# Fitting a minibinder to an AraC/XylS-type protein

The starting design is an 86-residue helical minibinder that sits against an arginine-rich face of its target, an HTH araC/xylS-type domain-containing protein from Streptosporangiaceae.

Target sequence: MIDSFVESIWVARPGISDADARRLSATADALIAACPEAAQPRSLGRPSEVRGRAHRYVSTHLRDPELSVTGVARHLGISVRALHLAFASEPETIGNLIRRLRLERARDDLLIERSERGLVAVVSRRWGFSGPASFARAFRREFGCSPVQWRRSKAILDQ

Starting binder: MSEAKEALLAEATDYAFGGNPERQRKARALLERLASGRYSDDDLDDLEQLAYDFDDPNFEEPLERVRASGRSPEAAEELLRAILRR

Predicted structure:
Amino acid sequence: MIDSFVESIWVARPGISDADARRLSATADALIAACPEAAQPRSLGRPSEVRGRAHRYVSTHLRDPELSVTGVARHLGISVRALHLAFASEPETIGNLIRRLRLERARDDLLIERSERGLVAVVSRRWGFSGPASFARAFRREFGCSPVQWRRSKAILDQ
Amino acid sequence: MSEAKEALLAEATDYAFGGNPERQRKARALLERLASGRYSDDDLDDLEQLAYDFDDPNFEEPLERVRASGRSPEAAEELLRAILRR
Repeated sequence: MIDSFVESIWVARPGISDADARRLSATADALIAACPEAAQPRSLGRPSEVRGRAHRYVSTHLRDPELSVTGVARHLGISVRALHLAFASEPETIGNLIRRLRLERARDDLLIERSERGLVAVVSRRWGFSGPASFARAFRREFGCSPVQWRRSKAILDQ
Repeated sequence: MSEAKEALLAEATDYAFGGNPERQRKARALLERLASGRYSDDDLDDLEQLAYDFDDPNFEEPLERVRASGRSPEAAEELLRAILRR
């Protein structure tokens, strides 16, 4: 609504006197001052743009074992604190986002990996987990079953 | 807990969670339980979930040492130092 109102002011122009332009500008300034969202840039706020950039970077670097909150912040050219603040209103932190996305990719890989030797160790390393035990705990907490149980149940169903 | 440890806990939790008072309060309480020795296996699981949010994402290895030692006081102290070193 406020964005539409502001946009309408910007497109209106023929016949507007300087006095009318000042009055419209003062009205817009008062509306912006009364609405914190309107005082921000035209985007829905810097936090949502930061989150979008962070998500794209994380998604493309998920296999990098050195992917970290610090590395994301450095890539975006912001402080780690600013990155955390961008996620303060979200259901999950940036750190939990990274972990969840890695677990989802690992879950998919468990279905398509052809080798059985060291499967959990291979997949856990591929997605940047510190070891198979921590991976298995995280996997069970996220999905309710072990990595081995998941592979067996889906392999059976797909036959 | 000493005032120095309390100040470090406040800084660490504000660094990662300062924009969300509920997250900050929960993280602070979790670290205080670790520091006092009154923590559970569920607390270790919660710490493991938080590993990526602290400025030192490598505290998972010290966490594994706490698990492997049967939660020895020495291993817990090393974990806390690792978390607070930033």

All structures and rankings here come from computational prediction of the interface, not from measurement.

On the binder's first helix, D14 pairs with target R81, while Y15, A16 and F17 rest against target V80, H84 and T93. Binder N20 and R23 hold the target backbone around A88. The third helix lays Y52 against target G95, I98 and R99, and D53 against target H84 and T93. Binder E48 and E64 form salt bridges with target R137. This design is the first reference, and any design that ranks higher takes its place.

## The third helix and its neighbours

What does D45Q do on the third helix? The design ranks about level with the reference, so D45 stays. Aspartate only grazes target R137 and R141, and glutamine settles against R141, apparently an even trade of charge for contact.

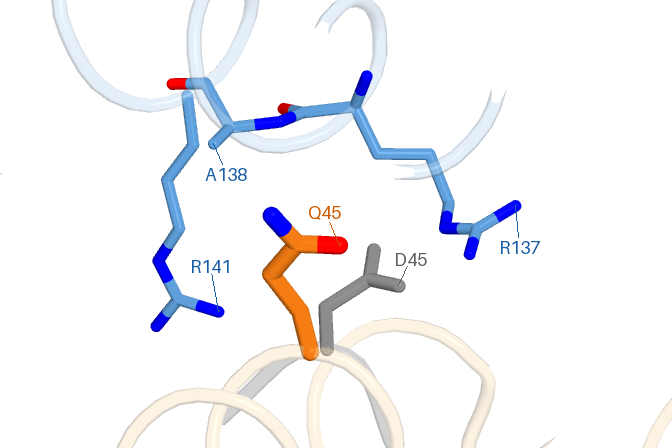
D45Q near target R137 and R141, with the old side chain gray, the new one orange and target residues blue. In every panel, a dashed line is a polar contact in that particular model; only those that persist from model to model count as bonds in the text.

How does D14E+N20Q+Y52F+E60F fare? It ranks far lower, with no reliably predicted pose. In the reference, these positions make polar contacts with target R81, A88, R102 and S130, respectively. Phenylalanine cannot supply the side-chain hydrogen bonds of Y52 or E60, but no single substitution can be blamed.

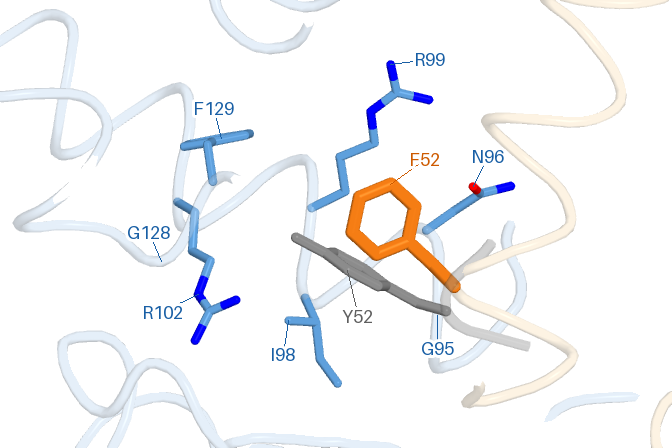
Y52F overlaid on the reference pose, near target I98, R99 and R102.

What about Y52L alone? This also ranks far lower, and the binder's placement becomes uncertain. Tyrosine covers target G95, I98 and R99 and hydrogen-bonds to R102. Leucine is shorter and has no hydroxyl, so this reference seems to depend on that reach.

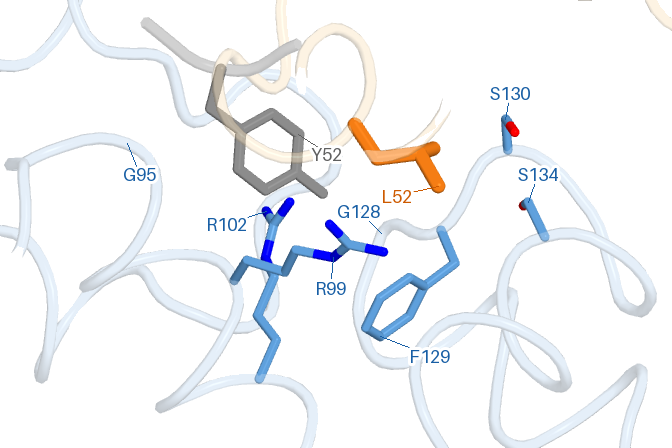
Y52L overlaid on the reference pose, near target G95, R99 and R102.

Does Q49E, one turn away, matter? It ranks higher and becomes the reference. Glutamine lies against target R99 and R141; glutamate keeps the R99 contact and forms a salt bridge with R141, which binder D45 now also touches. Adding negative charge with little change in shape probably suits these arginines.

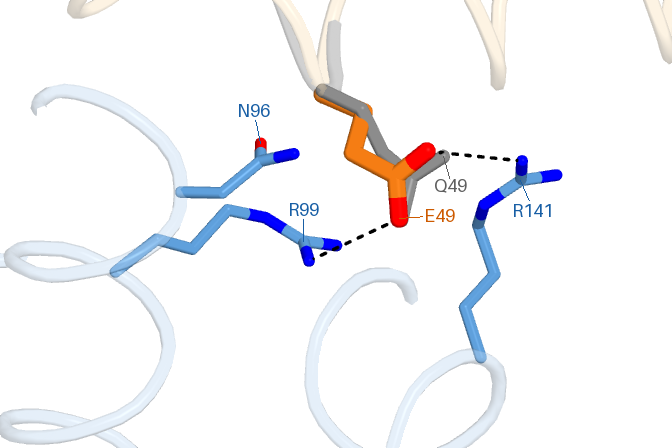
Q49E beside target N96, R99 and R141.

With E49 in place, what comes of R23D+D46I+E49A+Y52R? The design ranks far lower and has no dependable pose. It removes the arginine that holds the target backbone and the acids paired with target R141, and puts a positive charge where tyrosine met target R99. Any of these could contribute.

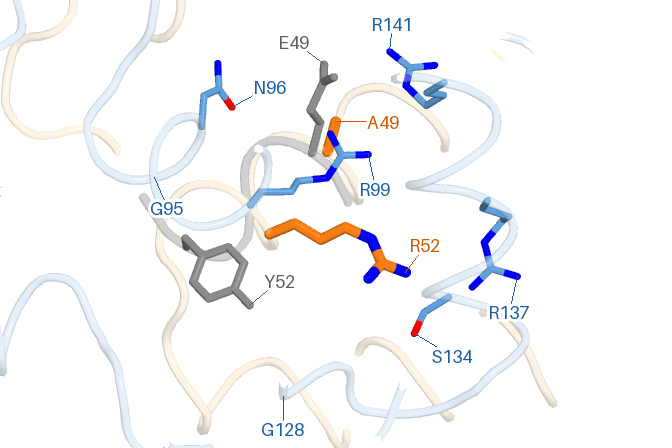
Y52R+E49A overlaid on the reference pose, near target G95, R99 and R141.

## The loops and the flanks

Where does R23K+E48I+D55V land? It ranks far lower, with no trustworthy placement. Lysine keeps the charge of R23 but lacks its broad hydrogen-bonding group. Isoleucine cannot keep the salt bridge from E48 to target R137, nor valine the hydrogen bonds from loop residue D55 to target V69 and T70. These effects cannot be separated.

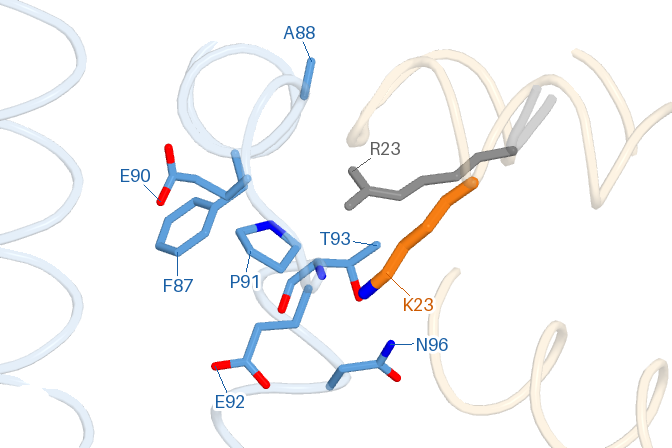
R23K overlaid on the reference pose, near target F87, A88, E90 and T93.

What follows from reversing a loop charge with R38D? The rank is essentially unchanged, and R38 stays. Neither side chain makes lasting contact with the target.

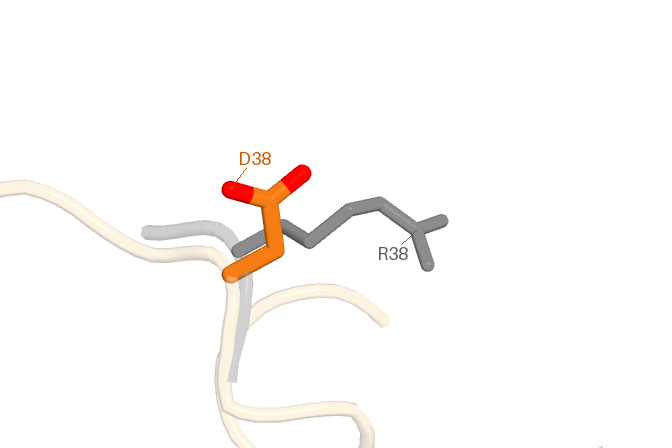
R38D, with no target residue close enough to draw.

How about E48D+Y52L+D55T? It ranks on a par with the reference and is not kept. In a shifted pose, D48 pairs with target R99 instead of R137, L52 touches target G95 and I98, and T55 lets go of target V69 and T70. The cost of Y52L thus seems to depend on its surroundings, which here also include E49.

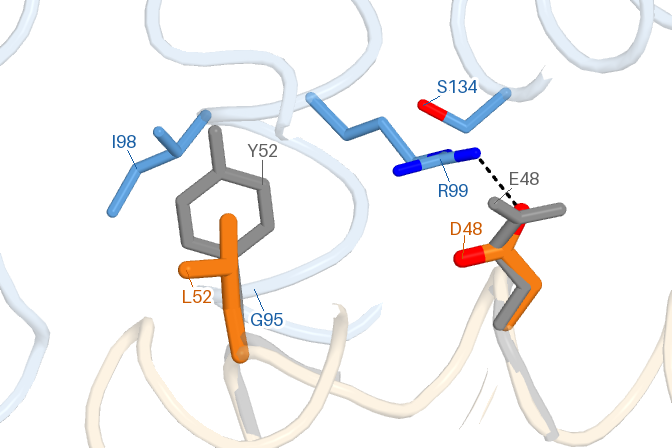
Y52L+E48D among target G95, I98, R99 and S134.

Does K5L, early in the first helix, make a difference? The design ranks about the same and is set aside. Neither residue engages the target. Binder Y52 loses its hydrogen bond to target R102, suggesting that this bond is dispensable here.

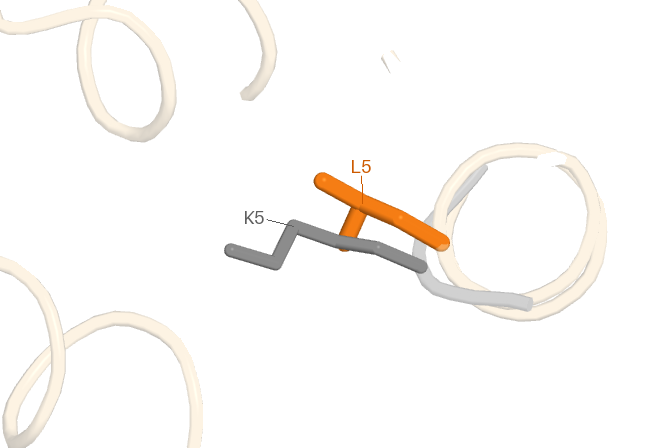
K5L, with no target residue within drawing range.

## Facing the target's arginines

What is the effect of D14N+N20R+E49Q+E64R? The design ranks far lower, its pose unresolved. The acids paired with target R81, R141 and R137 all go, and a bulky arginine replaces N20 beside target A88. A more positive binder plausibly suits this face poorly.

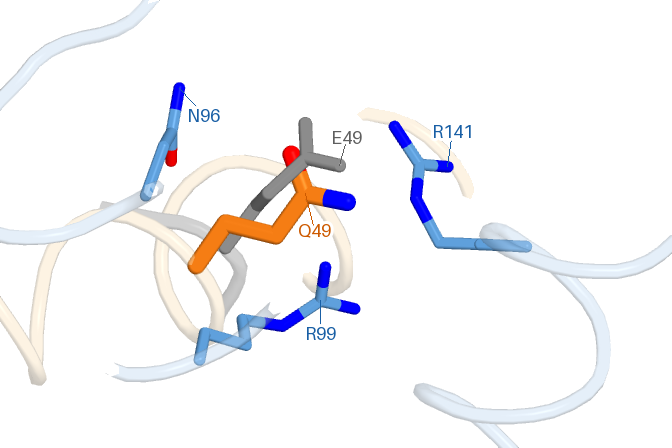
E49Q overlaid on the reference pose, near target N96, R99 and R141.

And D45R+D55T+E64R? It too ranks far lower and cannot be placed with confidence. Arginines replace acids facing target R141 and R137, while the aspartate bonded to target T70 is lost. Since D55T was tolerated in another combination, charge repulsion is the likelier explanation.

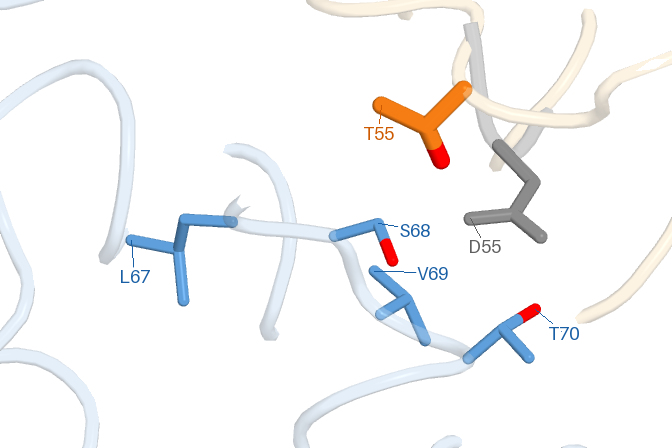
D55T overlaid on the reference pose, near target S68, V69 and T70.

How does the third helix take E48Y? This design ranks lower. Tyrosine still touches target S134 and adds A138, but gives up the salt bridge to R137; binder Y52 also loses its bond to target R102. The added packing apparently does not make up for the missing acid.

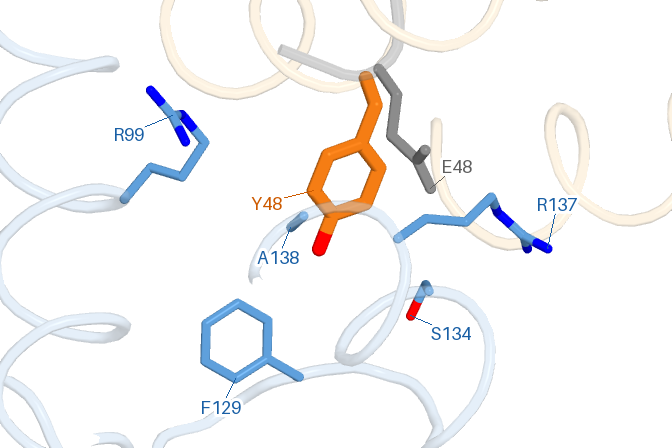
E48Y beside target S134, R137 and A138.

What happens with F17E+S40T+E49A+D53N? It ranks far lower, and no clear pose emerges. Glutamate puts a charge where F17 lay against target T93, alanine cannot pair with target R141, and asparagine alters another partner of target T93. Loop residue S40 has no steady contact to lose. The cause is not isolated.

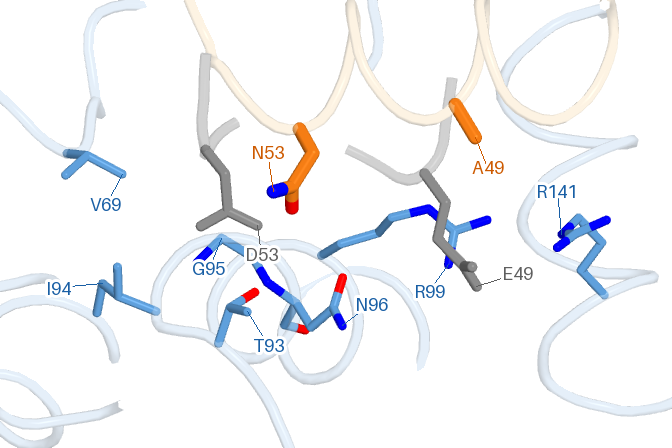
D53N+E49A overlaid on the reference pose, near target T93, G95 and R141.

## Around target H84, T93 and R99

How does R23S+D46A+Y52F compare? It ranks far lower, leaving the binding arrangement uncertain. Serine is probably too short to replace the bonds from R23 to the backbone of target F87, A88 and E90. The acid facing target R141 and the tyrosine hydroxyl disappear too, so the blame may be shared.

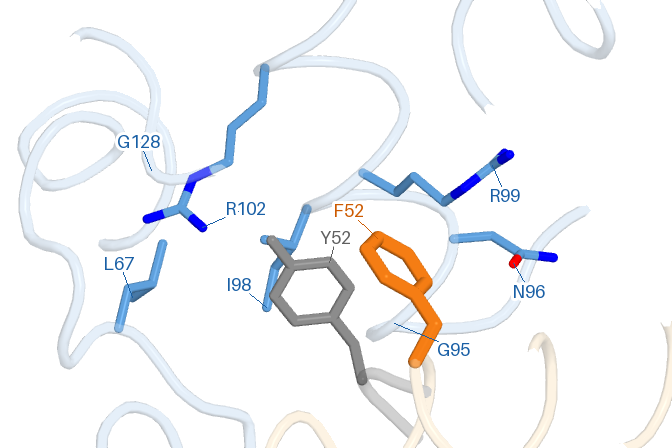
Y52F overlaid on the reference pose, near target G95, I98, R99 and R102.

What does D14S+D53N+D56S bring? It ranks higher, and all three substitutions carry forward. S14 hydrogen-bonds to target R81 in place of a salt bridge. N53 keeps a bond to target T93, loses the one to G95 and gains one to N96, while position 56 stays out of contact. As the pose shifts, binder E48 bonds to target S134, and Y52 leaves target G95, I98 and R102. An amide, able to both donate and accept hydrogen bonds, may suit position 53, though no substitution earns the credit alone.

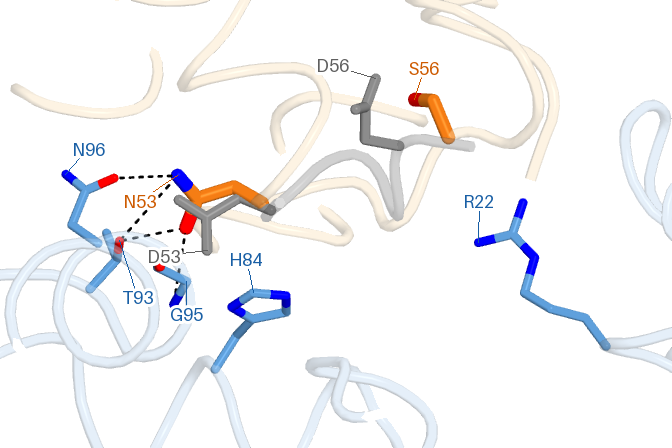
D53N+D56S with target H84, T93, G95 and N96.

Where does K5L+S40T+F54L+N58G stand? It ranks higher and becomes the reference. None of these helix and loop positions holds the target before or after. The pose nevertheless moves, pairing binder E48 with target R99 and bringing N53 against target H84. The benefit is presumably indirect, and the contacts do not reveal its source.

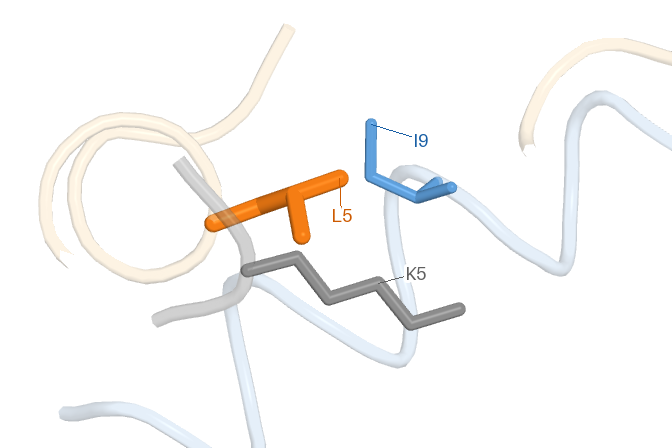
K5L with target I9.

What does A51G do within the third helix? The design ranks lower, although neither residue has a steady target partner. In the shifted pose, binder E49 gains a bond to target N96, and D55 gains contacts with target S68 and V69. However, E11 loses its salt bridge and S14 its hydrogen bond to target R81, and E48 its bond to target S134. Glycine may loosen the helix that positions the interface.

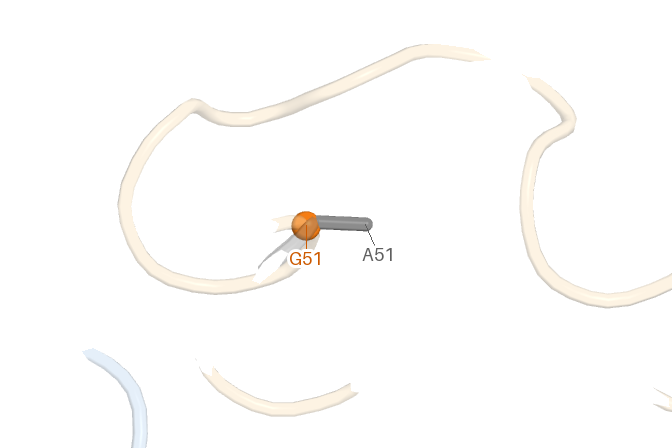
A51G, with no target residue near enough to show.

How does A4Y+S14G+E48R+E77D turn out? It ranks lower. G14 drops the bond to target R81, and R48 merely brushes target S134, where glutamate bonded to it and paired with R99. Positions 4 and 77 remain out of contact. The pose shifts, binder E11 and Y15 release target R81, and D45 moves its salt bridge from target R141 to R137. The losses at 14 and 48 are plausible causes, though neither is isolated.

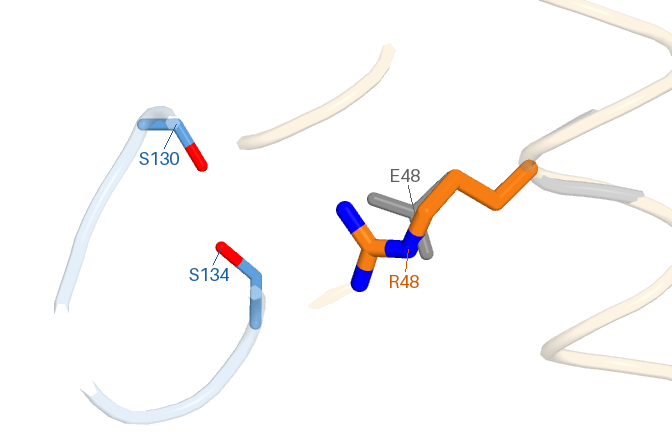
E48R near target S130 and S134.

## The interface as a whole

The best design carries K5L+D14S+S40T+Q49E+D53N+F54L+D56S+N58G. It ranks far higher than the start, and its interface is confidently predicted.

Final binder: MSEALEALLAEATSYAFGGNPERQRKARALLERLASGRYTDDDLDDLEELAYNLDSPGFEEPLERVRASGRSPEAAEELLRAILRR

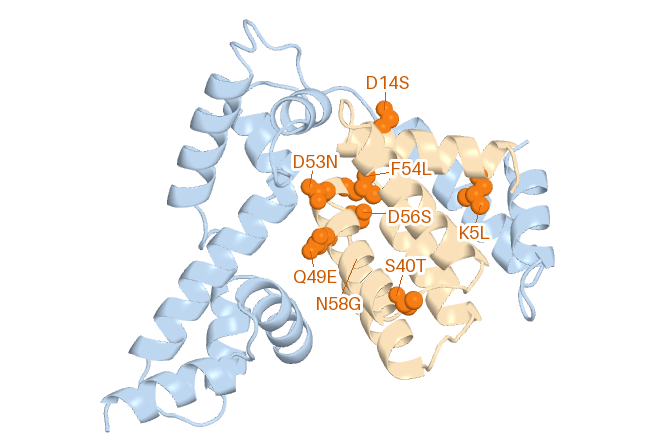
The final complex, with the target pale blue, the binder pale orange and side chains that differ from the start as orange spheres.

The predictions favor acids opposite the target's arginines: binder D45, D46 and E49 at R141, E48 at R99, E64 at R137 and E11 at R81. Single substitutions support this best at 49 and 48. Not every acid is needed, since glutamine is tolerated at 45, and the best design has neutral hydrogen-bonding side chains at 14 and 53.

The modelled interface also rests on aromatic rings, with binder Y15 on target V80 and R81, F17 on target T93 and Y52 on target R99. Binder N20 and R23 bond to the target backbone around A88, N53 to target T93 and N96, and D55 to target S68 and T70, although these polar positions are never varied alone.

The predictions argue against adding arginines opposite this positive face, trading paired acids for hydrophobic groups, or putting glycine at 51. They also favor keeping R23, and accept leucine at 52 only alongside other changes.